The binder covers a patch of the target built from two kinds of surface. One is an alanine-rich stretch of helix, small and greasy, which runs into a loop of glycine and proline with a phenylalanine at its tip. The other is charged: scattered acidic residues, and a lysine beside a valine on a neighboring helix. The target is an antibiotic biosynthesis monooxygenase from Actinomycetes, and the binder is an antibody Fv. Every structure and every binding outcome here comes from computer modelling, not from an experiment.

Target sequence: MSVIMIAEVAGADATFIDAMRAAGVAEALATRPGFVSHISGAADSGYRVVEVWESREAHQDWVDKVVLPNMPPGAPAPTTEYIDLLMAVPEG

Starting binder, heavy chain then light chain: VH: QVQLQQSGAELVKPGASVKISCKASGVTFKRYIDNWVKQRPGKGLEWIGQIIPFLRVINYNGKFKGKATLTADKSSSTAYMQLSSLSSEDSAVYFCARIDTSSIDKLTIYWGQGTSVTVSS VL: DIQMTQTTSSLSASLGDRVTISCRASQDVSNDLNWYQQKPDGTVKLLIYYASKLHSGVPSRFSGSGSGTDYSLTISNLEQEDIATYFCQQILLPPWTFGGGTKLEIK

Predicted complex (target, then binder):
């Protein structure tokens, strides 16, 4: 079942995305099996990410292979929550 | 089964441009990625870039930025690559390859037959 | 960029042989590695994806193995139709680089 993935990199600000783009992470994300969509932005508490994936396992594989190895120096590991996807508009 | 049919061979002069097409037929998938690959003798295979219509994303190998321009017509399931300011180094066979991303359990990649581009004076 | 190296550019073998083709990545690619076959007429096909998974319709005499930076393609009972050039490709991070290829010929 597809999932909504909600993550946060505590304390990170708007510059976080620049670091991830420089590492090629954003470009690689668009090609990952099971990837559906990504939105993210800077919240007061950190950089917040909302994604849709076709499975929890597909996202976990992506994090282990690419996200964690390419985090900016000193950035904490993202916190992660999964919610079952019940509805999307437009349907993805 | 998806089959990719590329446009025919091109013989062109230095400084010109060419546009190569890659048309998919067969079962249509919602989510796919069209890749372009260059093959010169002695240099092997080089990834040029990709177009991802369902995300409206185009990514290029930095070596080919300014050389290649990727476009797509989703309604006809056709991808295009334009090569500009051609020189002898652009003489190669160019392939399109479609990755089906609708299945998370397996990876499916279909290759076109290749398009030969020869740049000569 | 992740560099992919196939140190053997050409390999000769006899029909029925077991042949192993090697591919090394400049960094860990976490089994995000494909193998392709290019026939003499230029046509390219996927053989193996994710280092070891056999693509549909590919004969079972083809297999892939390895992890980390070191990967191999094995053909266990070489047939005439296996005359081709074999390429590896990493699919972990862009640019999606290929190995230089290994041309397989029959003695």
């Amino acid at each position: 079942m597809s999932v909504i993935m909600i993550a946060e990199v505590a304390g990170a600000d708007a510059t976080f995305i620049d670091a991830m783009r420089a590492a090629g992470v954003a470009e690689a994300l668009a090609t990952r099996p099971g990837f559906v969509s990504h939105i993210s932005g800077a919240a007061d508490s950190g950089y917040r990410v909302v994604e849709v994936w076709e499975s929890r396992e597909a996202h976990q594989d992506w994090v282990d292979k690419v996200v964690l190895p390419n985090m900016p120096p000193g950035a904490p590991a993202p916190t992660t929550e999964y919610i079952d996807l019940l509805m999307a508009v437009p349907e993805g | 089964q998806v089959q990719l049919q590329q446009s025919g061979a091109e013989l062109v002069k230095p400084g010109a441009s060419v546009k190569i097409s890659c048309k998919a037929s067969g079962v249509t998938f919602k989510r796919y990625i069209d890749n372009w690959v260059k093959q010169r003798p002695g240099k092997g295979l080089e990834w040029i870039g990709q177009i991802i219509p369902f995300l409206r994303v185009i990514n290029y190998n930095g070596k080919f930025k300014g050389k290649a321009t990727l476009t797509a017509d989703k309604s006809s399931s056709t991808a295009y690559m334009q090569l500009s300011s051609l020189s002898s180094e652009d003489s190669a066979v160019y392939f399109c390859a479609r990755i089906d991303t609708s299945s998370i359990d397996k990876l499916t990649i279909y290759w076109g037959q290749g398009t030969s581009v020869t740049v000569s004076s | 960029d992740i560099q992919m190296t196939q140190t053997t550019s050409s390999l000769s073998a006899s029909l029925g042989d077991r042949v192993t083709i090697s591919c090394r990545a400049s960094q860990d690619v976490s089994n995000d590695l494909n193998w392709y076959q290019q026939k003499p007429d230029g046509t390219v096909k996927l053989l193996i994806y994710y280092a070891s998974k056999l693509h549909s319709g590919v004969p079972s005499r083809f297999s892939g193995s390895g992890s980390g930076t070191d990967y191999s393609l094995t053909i266990s009972n070489l047939e005439q139709e296996d005359i081709a050039t074999y390429f590896c490709q990493q699919i972990l991070l862009p640019p999606w680089t290929f190995g230089g290829g290994t041309k397989l010929e029959i003695k």

Residues are numbered sequentially along each chain, not by an antibody scheme. H: and L: mark the binder's heavy and light chains; all other residues named are the target's. At the start, H:Arg31 pairs with target Glu54, L:Asp32 pairs with target Arg32 and Lys65, and L:Trp96 lies against target Ala28 and Thr31. Each candidate is compared with the reference, the best design so far.

### H:I99M

Tried H:I99M in CDR-H3; binding to the target rises, per the model, and the candidate becomes the reference. H:Ile99 has no lasting contact with the target, while H:Met99 just grazes target Thr31. Nearby, the backbone of H:Thr101 now hydrogen-bonds to the backbone of target Gly34. Methionine's longer, flexible side chain may help it reach the surface, though so light a touch explains little by itself.

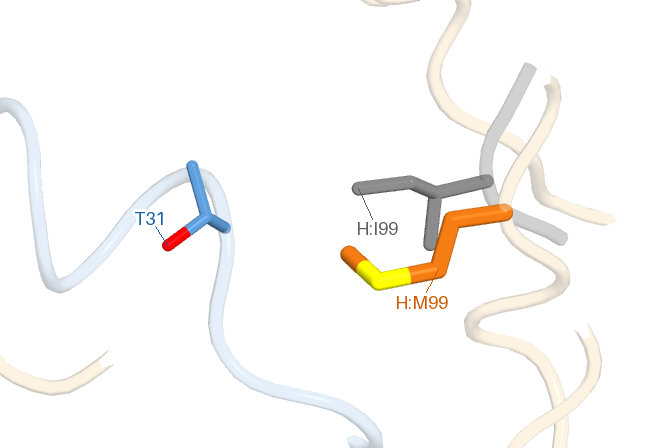
Close-up of H:I99M, with the old side chain in gray, the new one in orange and target Thr31 in blue. Dashes in these pictures mark polar contacts in a single prediction; the text counts only contacts that most of the models share.

### H:R31K + H:F54Y

Binding-wise, the H:R31K + H:F54Y candidate is predicted to be essentially unchanged, so the reference stays. H:Arg31, in CDR-H1, pairs with target Glu54 and hydrogen-bonds to the backbone of target Gly92. H:Lys31 keeps only the charge pair. In CDR-H2, H:Phe54 brushes target Phe35 and Val36, and H:Tyr54 loses even that. Keeping the positive charge opposite Glu54 probably limits the damage.

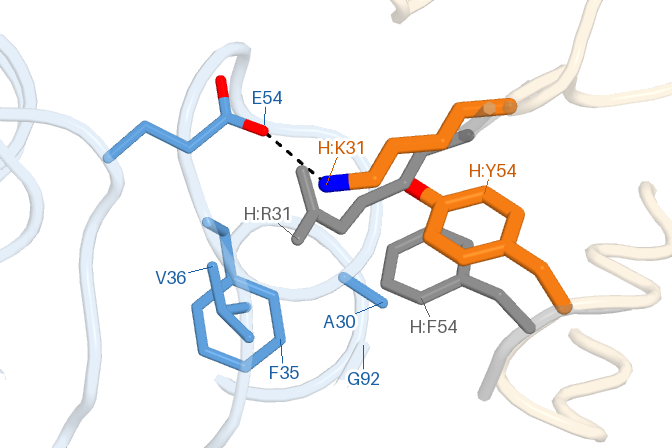
Close-up of H:R31K + H:F54Y, with target Ala30, Phe35, Val36, Glu54 and Gly92.

### H:R31P + H:N59P

Mutant H:R31P + H:N59P; predicted target binding is greatly diminished, and the reference stays. The reference has H:Arg31 paired with target Glu54 and H:Asn59, in CDR-H2, against target Glu27. With both prolines in place, the model can't settle on a reliable arrangement, so there are no new contacts to read. Proline has neither a charge nor a polar side chain to replace what is removed, but the pair can't show which replacement matters more.

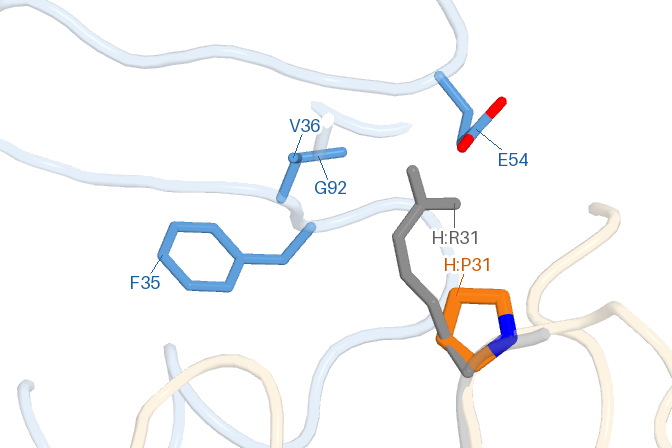
Close-up of H:R31P, laid onto the earlier design's pose, with target Phe35, Val36, Glu54 and Gly92.

### H:N59K

As a result of H:N59K, predicted affinity decreases sharply, and the reference stays. This is a surprise on charge grounds, since lysine faces the acidic target Glu27. H:Lys59 still rests against Glu27, as H:Asn59 does, but the model shows no salt bridge. H:Arg31 even gains a contact with target Val36. The contacts don't account for so large a loss.

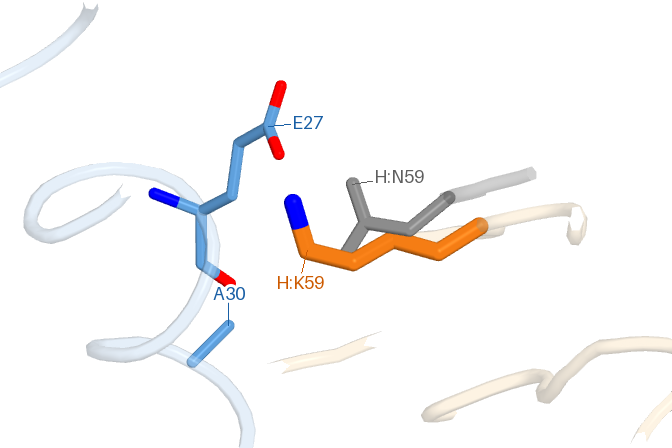
Close-up of H:N59K, with target Glu27 and Ala30.

### L:P94N

In this model, L:P94N appears to leave the binder no better or worse at binding the target, and the reference stays. L:Pro94, in CDR-L3, sits against target Ala28. L:Asn94 turns to target Glu27 instead, touching it and forming a hydrogen bond, while L:Trp96 lets go of Ala28. A polar contact seems to be traded for greasy ones, with no net gain.

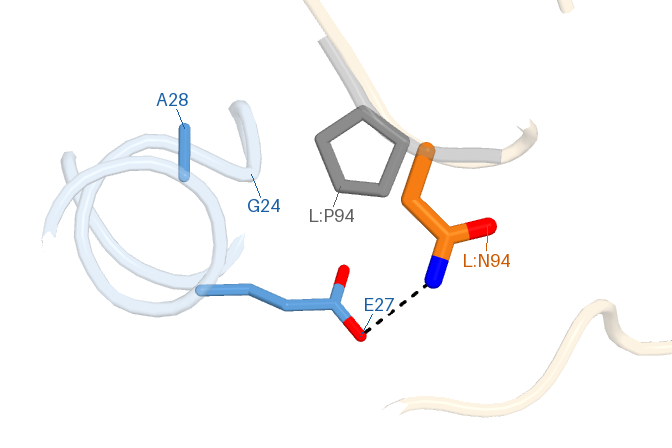
Close-up of L:P94N, with target Gly24, Glu27 and Ala28.

### L:L92W + L:W96Y

The L:L92W + L:W96Y candidate's affinity for the target is estimated to be close to that of the reference, which stays. Both positions are in CDR-L3. L:Leu92 lies against target Lys65 and Val66; L:Trp92 hydrogen-bonds to the backbone of Lys65 instead. L:Trp96 touches target Ala28 and Thr31, and L:Tyr96 keeps only Thr31. Other contacts come and go around the interface, so the level result may be a balance of gains and losses.

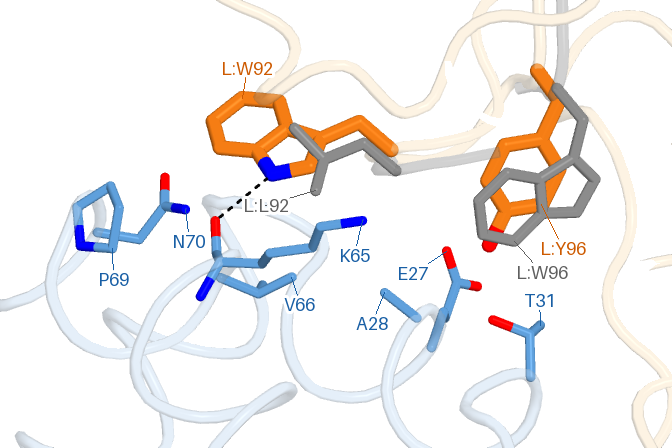
Close-up of L:L92W + L:W96Y, with target Glu27, Ala28, Thr31, Lys65, Val66, Pro69 and Asn70.

### L:W96L

Tried L:W96L; binding to the target holds steady, per the model, and the reference stays. L:Trp96 covers target Ala28 and Thr31, whereas the smaller L:Leu96 makes no lasting contact. Meanwhile H:Asn59 gains a hydrogen bond to the backbone of target Glu27, which may offset the loss. Despite its size, this tryptophan doesn't look indispensable.

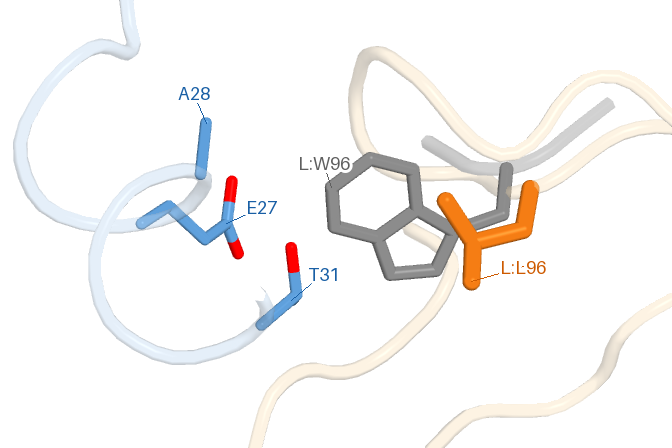
Close-up of L:W96L, with target Glu27, Ala28 and Thr31.

### H:I109T + L:L92I

Binding-wise, the H:I109T + L:L92I candidate is predicted to be improved, and it becomes the reference. H:109, late in CDR-H3, has no lasting contact with the target as isoleucine or as threonine. L:Ile92 rests on target Lys65 and Val66 just as L:Leu92 does. The contacts therefore don't explain the gain, and it can't be assigned to either replacement.

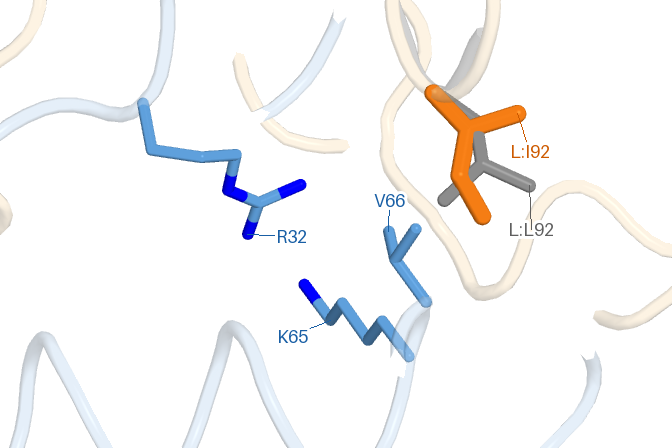
Close-up of L:L92I, with target Arg32, Lys65 and Val66.

### H:L107Y

Mutant H:L107Y; predicted target binding is preserved, and the reference stays. H:Leu107, in CDR-H3, only skims target Pro33, while H:Tyr107 sits firmly against it. An aromatic ring beside a proline is usually a comfortable match, yet the added contact brings no predicted benefit.

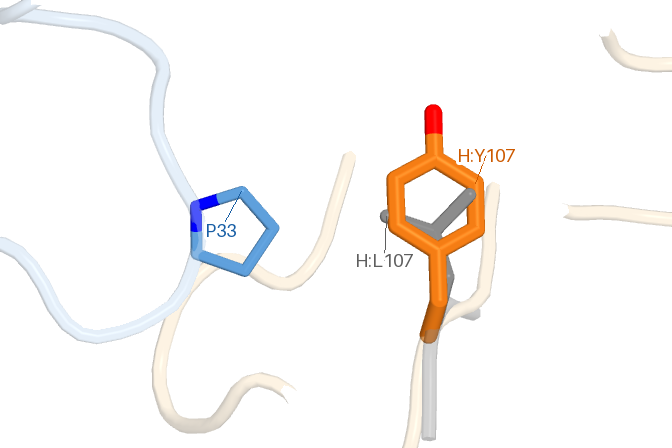
Close-up of H:L107Y, with target Pro33.

### H:L55A + L:S30K

As a result of H:L55A + L:S30K, predicted affinity increases, and the candidate becomes the reference. In CDR-H2, H:Leu55 covers target Ala30 and Phe35, but H:Ala55 only grazes Ala30. H:Phe54 now sits against Phe35, and H:Arg31 hydrogen-bonds to that residue's backbone. In CDR-L1, L:Ser30 makes a backbone hydrogen bond to target Lys65; L:Lys30 loses it but still touches Lys65. The smaller alanine may leave room for H:Phe54, though the two replacements aren't separated.

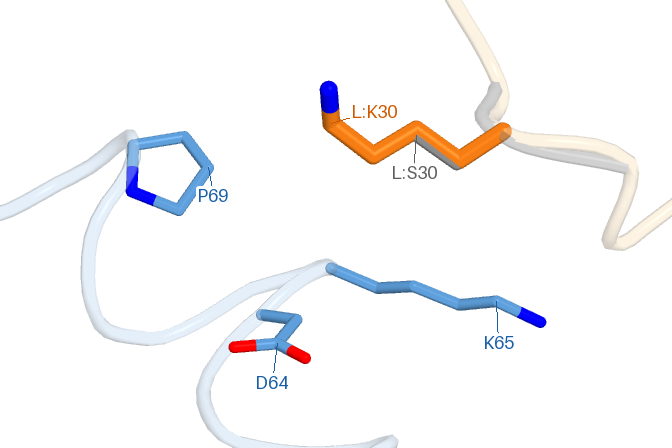
Close-up of L:S30K, with target Asp64, Lys65 and Pro69.

### L:I91L + L:P94A

In this model, L:I91L + L:P94A appears to leave the binder much worse at binding the target, and the reference stays. In CDR-L3, L:Ile91 skims target Arg32, and L:Pro94 sits against target Glu27 and Ala28. The model finds no dependable arrangement for the new pair, so its contacts can't be compared. Both changes look mild in size and polarity, and nothing here shows which one does the harm.

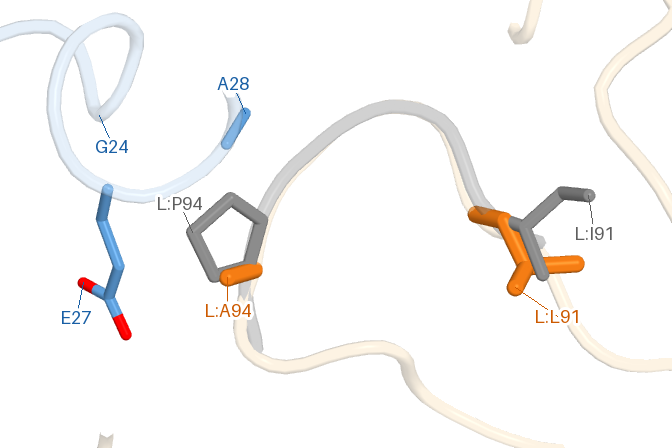
Close-up of L:I91L + L:P94A, laid onto the earlier design's pose, with target Gly24, Glu27 and Ala28.

### H:S102D

The H:S102D candidate's affinity for the target is estimated to be far lower than that of the reference, which stays. H:Ser102, in CDR-H3, lies lightly near target Gly34 and Glu54. With H:Asp102 the binder shifts on the surface, the new side chain has no lasting contact, and H:Arg31 loses its salt bridge with Glu54. A likely reason is repulsion, since the replacement would bring a negative charge close to Glu54.

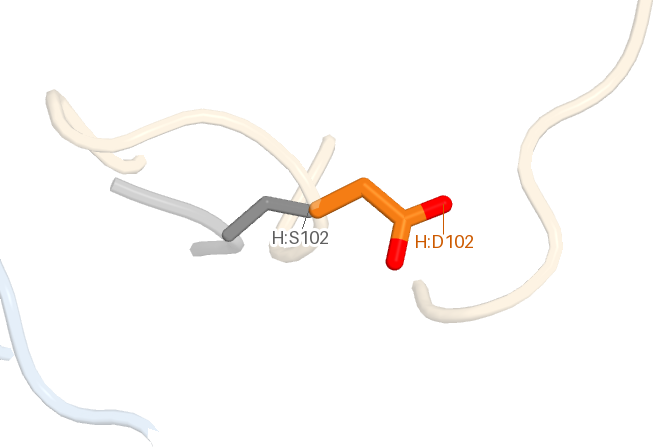
Close-up of H:S102D, with the old binder laid onto the new pose and no target residue near enough to be drawn.

### L:K30R

Tried L:K30R; binding to the target holds steady, per the model, and the reference stays. L:Lys30 rests against target Lys65. L:Arg30 does too, and adds a contact with target Pro69 and a hydrogen bond to the backbone of Lys65. Both side chains are long and positively charged, which may be why they're predicted to perform alike.

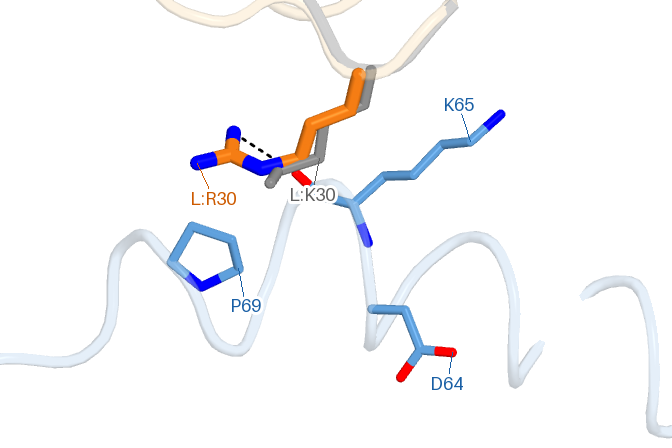
Close-up of L:K30R, with target Asp64, Lys65 and Pro69.

### H:I104H

Binding-wise, the H:I104H candidate is predicted to be about level with the reference, which stays. In CDR-H3, H:Ile104 touches target Glu57, Ala58 and Asp61. H:His104 keeps Ala58 and Asp61 but lets go of Glu57. A mixed surface, part small and greasy, part acidic, may accept either a greasy or a polar side chain.

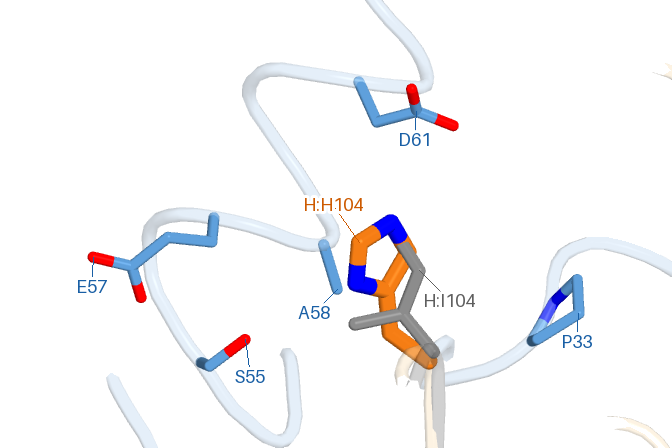
Close-up of H:I104H, with target Pro33, Ser55, Glu57, Ala58 and Asp61.

### H:I104V

Mutant H:I104V; predicted target binding is again preserved, and the reference stays. The shorter H:Val104 keeps only target Ala58 of the three residues that H:Ile104 touches. Its greasy contact with the alanine survives, and the lost reach toward Glu57 and Asp61 seems to cost little.

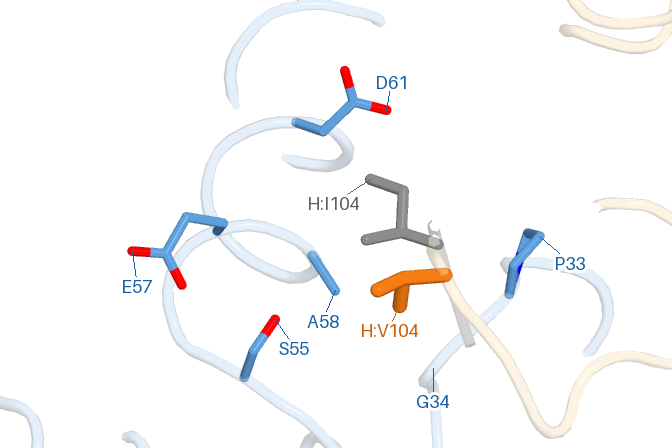
Close-up of H:I104V, with target Pro33, Gly34, Ser55, Glu57, Ala58 and Asp61.

### H:N59K on the current reference

As a result of H:N59K, now tested in the newer background, predicted affinity decreases, and the reference stays. This time H:Lys59 does form a salt bridge with target Glu27, which H:Asn59 only touches. L:Trp96 loses target Ala28, but L:W96L showed that contact to be dispensable in an earlier background. The contacts again leave the drop largely unexplained.

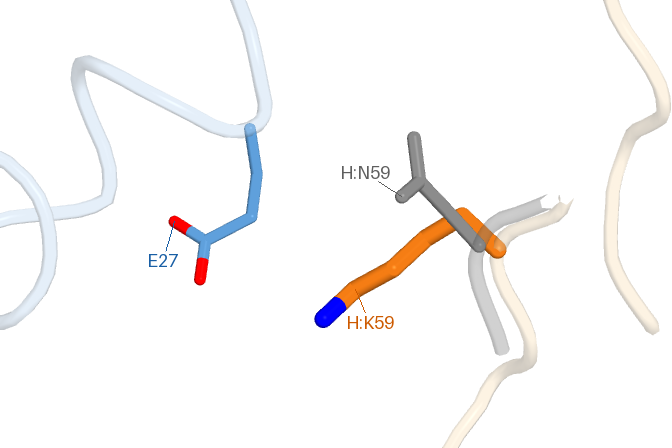
Close-up of H:N59K in the newer background, with target Glu27.

### The final design

The best design overall is the H:L55A + L:S30K candidate, which also carries H:I99M, H:I109T and L:L92I. It is predicted to bind far better than the starting binder.

Final binder, heavy chain then light chain: VH: QVQLQQSGAELVKPGASVKISCKASGVTFKRYIDNWVKQRPGKGLEWIGQIIPFARVINYNGKFKGKATLTADKSSSTAYMQLSSLSSEDSAVYFCARMDTSSIDKLTTYWGQGTSVTVSS VL: DIQMTQTTSSLSASLGDRVTISCRASQDVKNDLNWYQQKPDGTVKLLIYYASKLHSGVPSRFSGSGSGTDYSLTISNLEQEDIATYFCQQIILPPWTFGGGTKLEIK

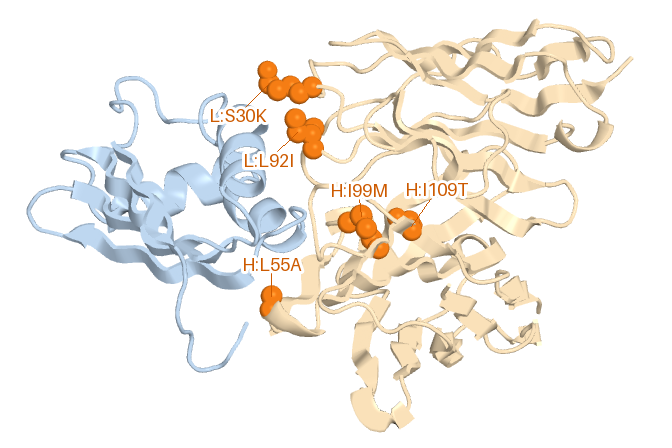
The whole final complex, with the target in pale blue, the binder in pale orange and the side chains that differ from the start as orange spheres.

### What this target wants from a binder

The predictions favor matching charge at two places. Near target Glu54, they favor a positive side chain at H:31 and no acid at H:102. Arginine at H:31 makes the most contacts, lysine is tolerated alongside H:F54Y, and proline fails in a pair. Near target Lys65, L:Asp32 supplies a salt bridge throughout the reference designs, though it is never varied.

At H:59, opposite Glu27, they favor asparagine. Lysine does worse in both backgrounds, a warning that an opposite charge, or even a modelled salt bridge, doesn't guarantee a gain.

Against the greasy parts, modest side chains suffice. Methionine at H:99 is favored over isoleucine. Isoleucine at L:92 and alanine at H:55 belong to improved pairs, so their own shares are unknown, as is that of lysine at L:30, where arginine does equally well.

Several positions are forgiving: H:104 accepts isoleucine, valine or histidine, H:107 leucine or tyrosine, and L:96 tryptophan or leucine. L:94 accepts proline or asparagine, but alanine there together with L:I91L is best avoided. More contact at one of these positions isn't, by itself, a reason to expect tighter binding.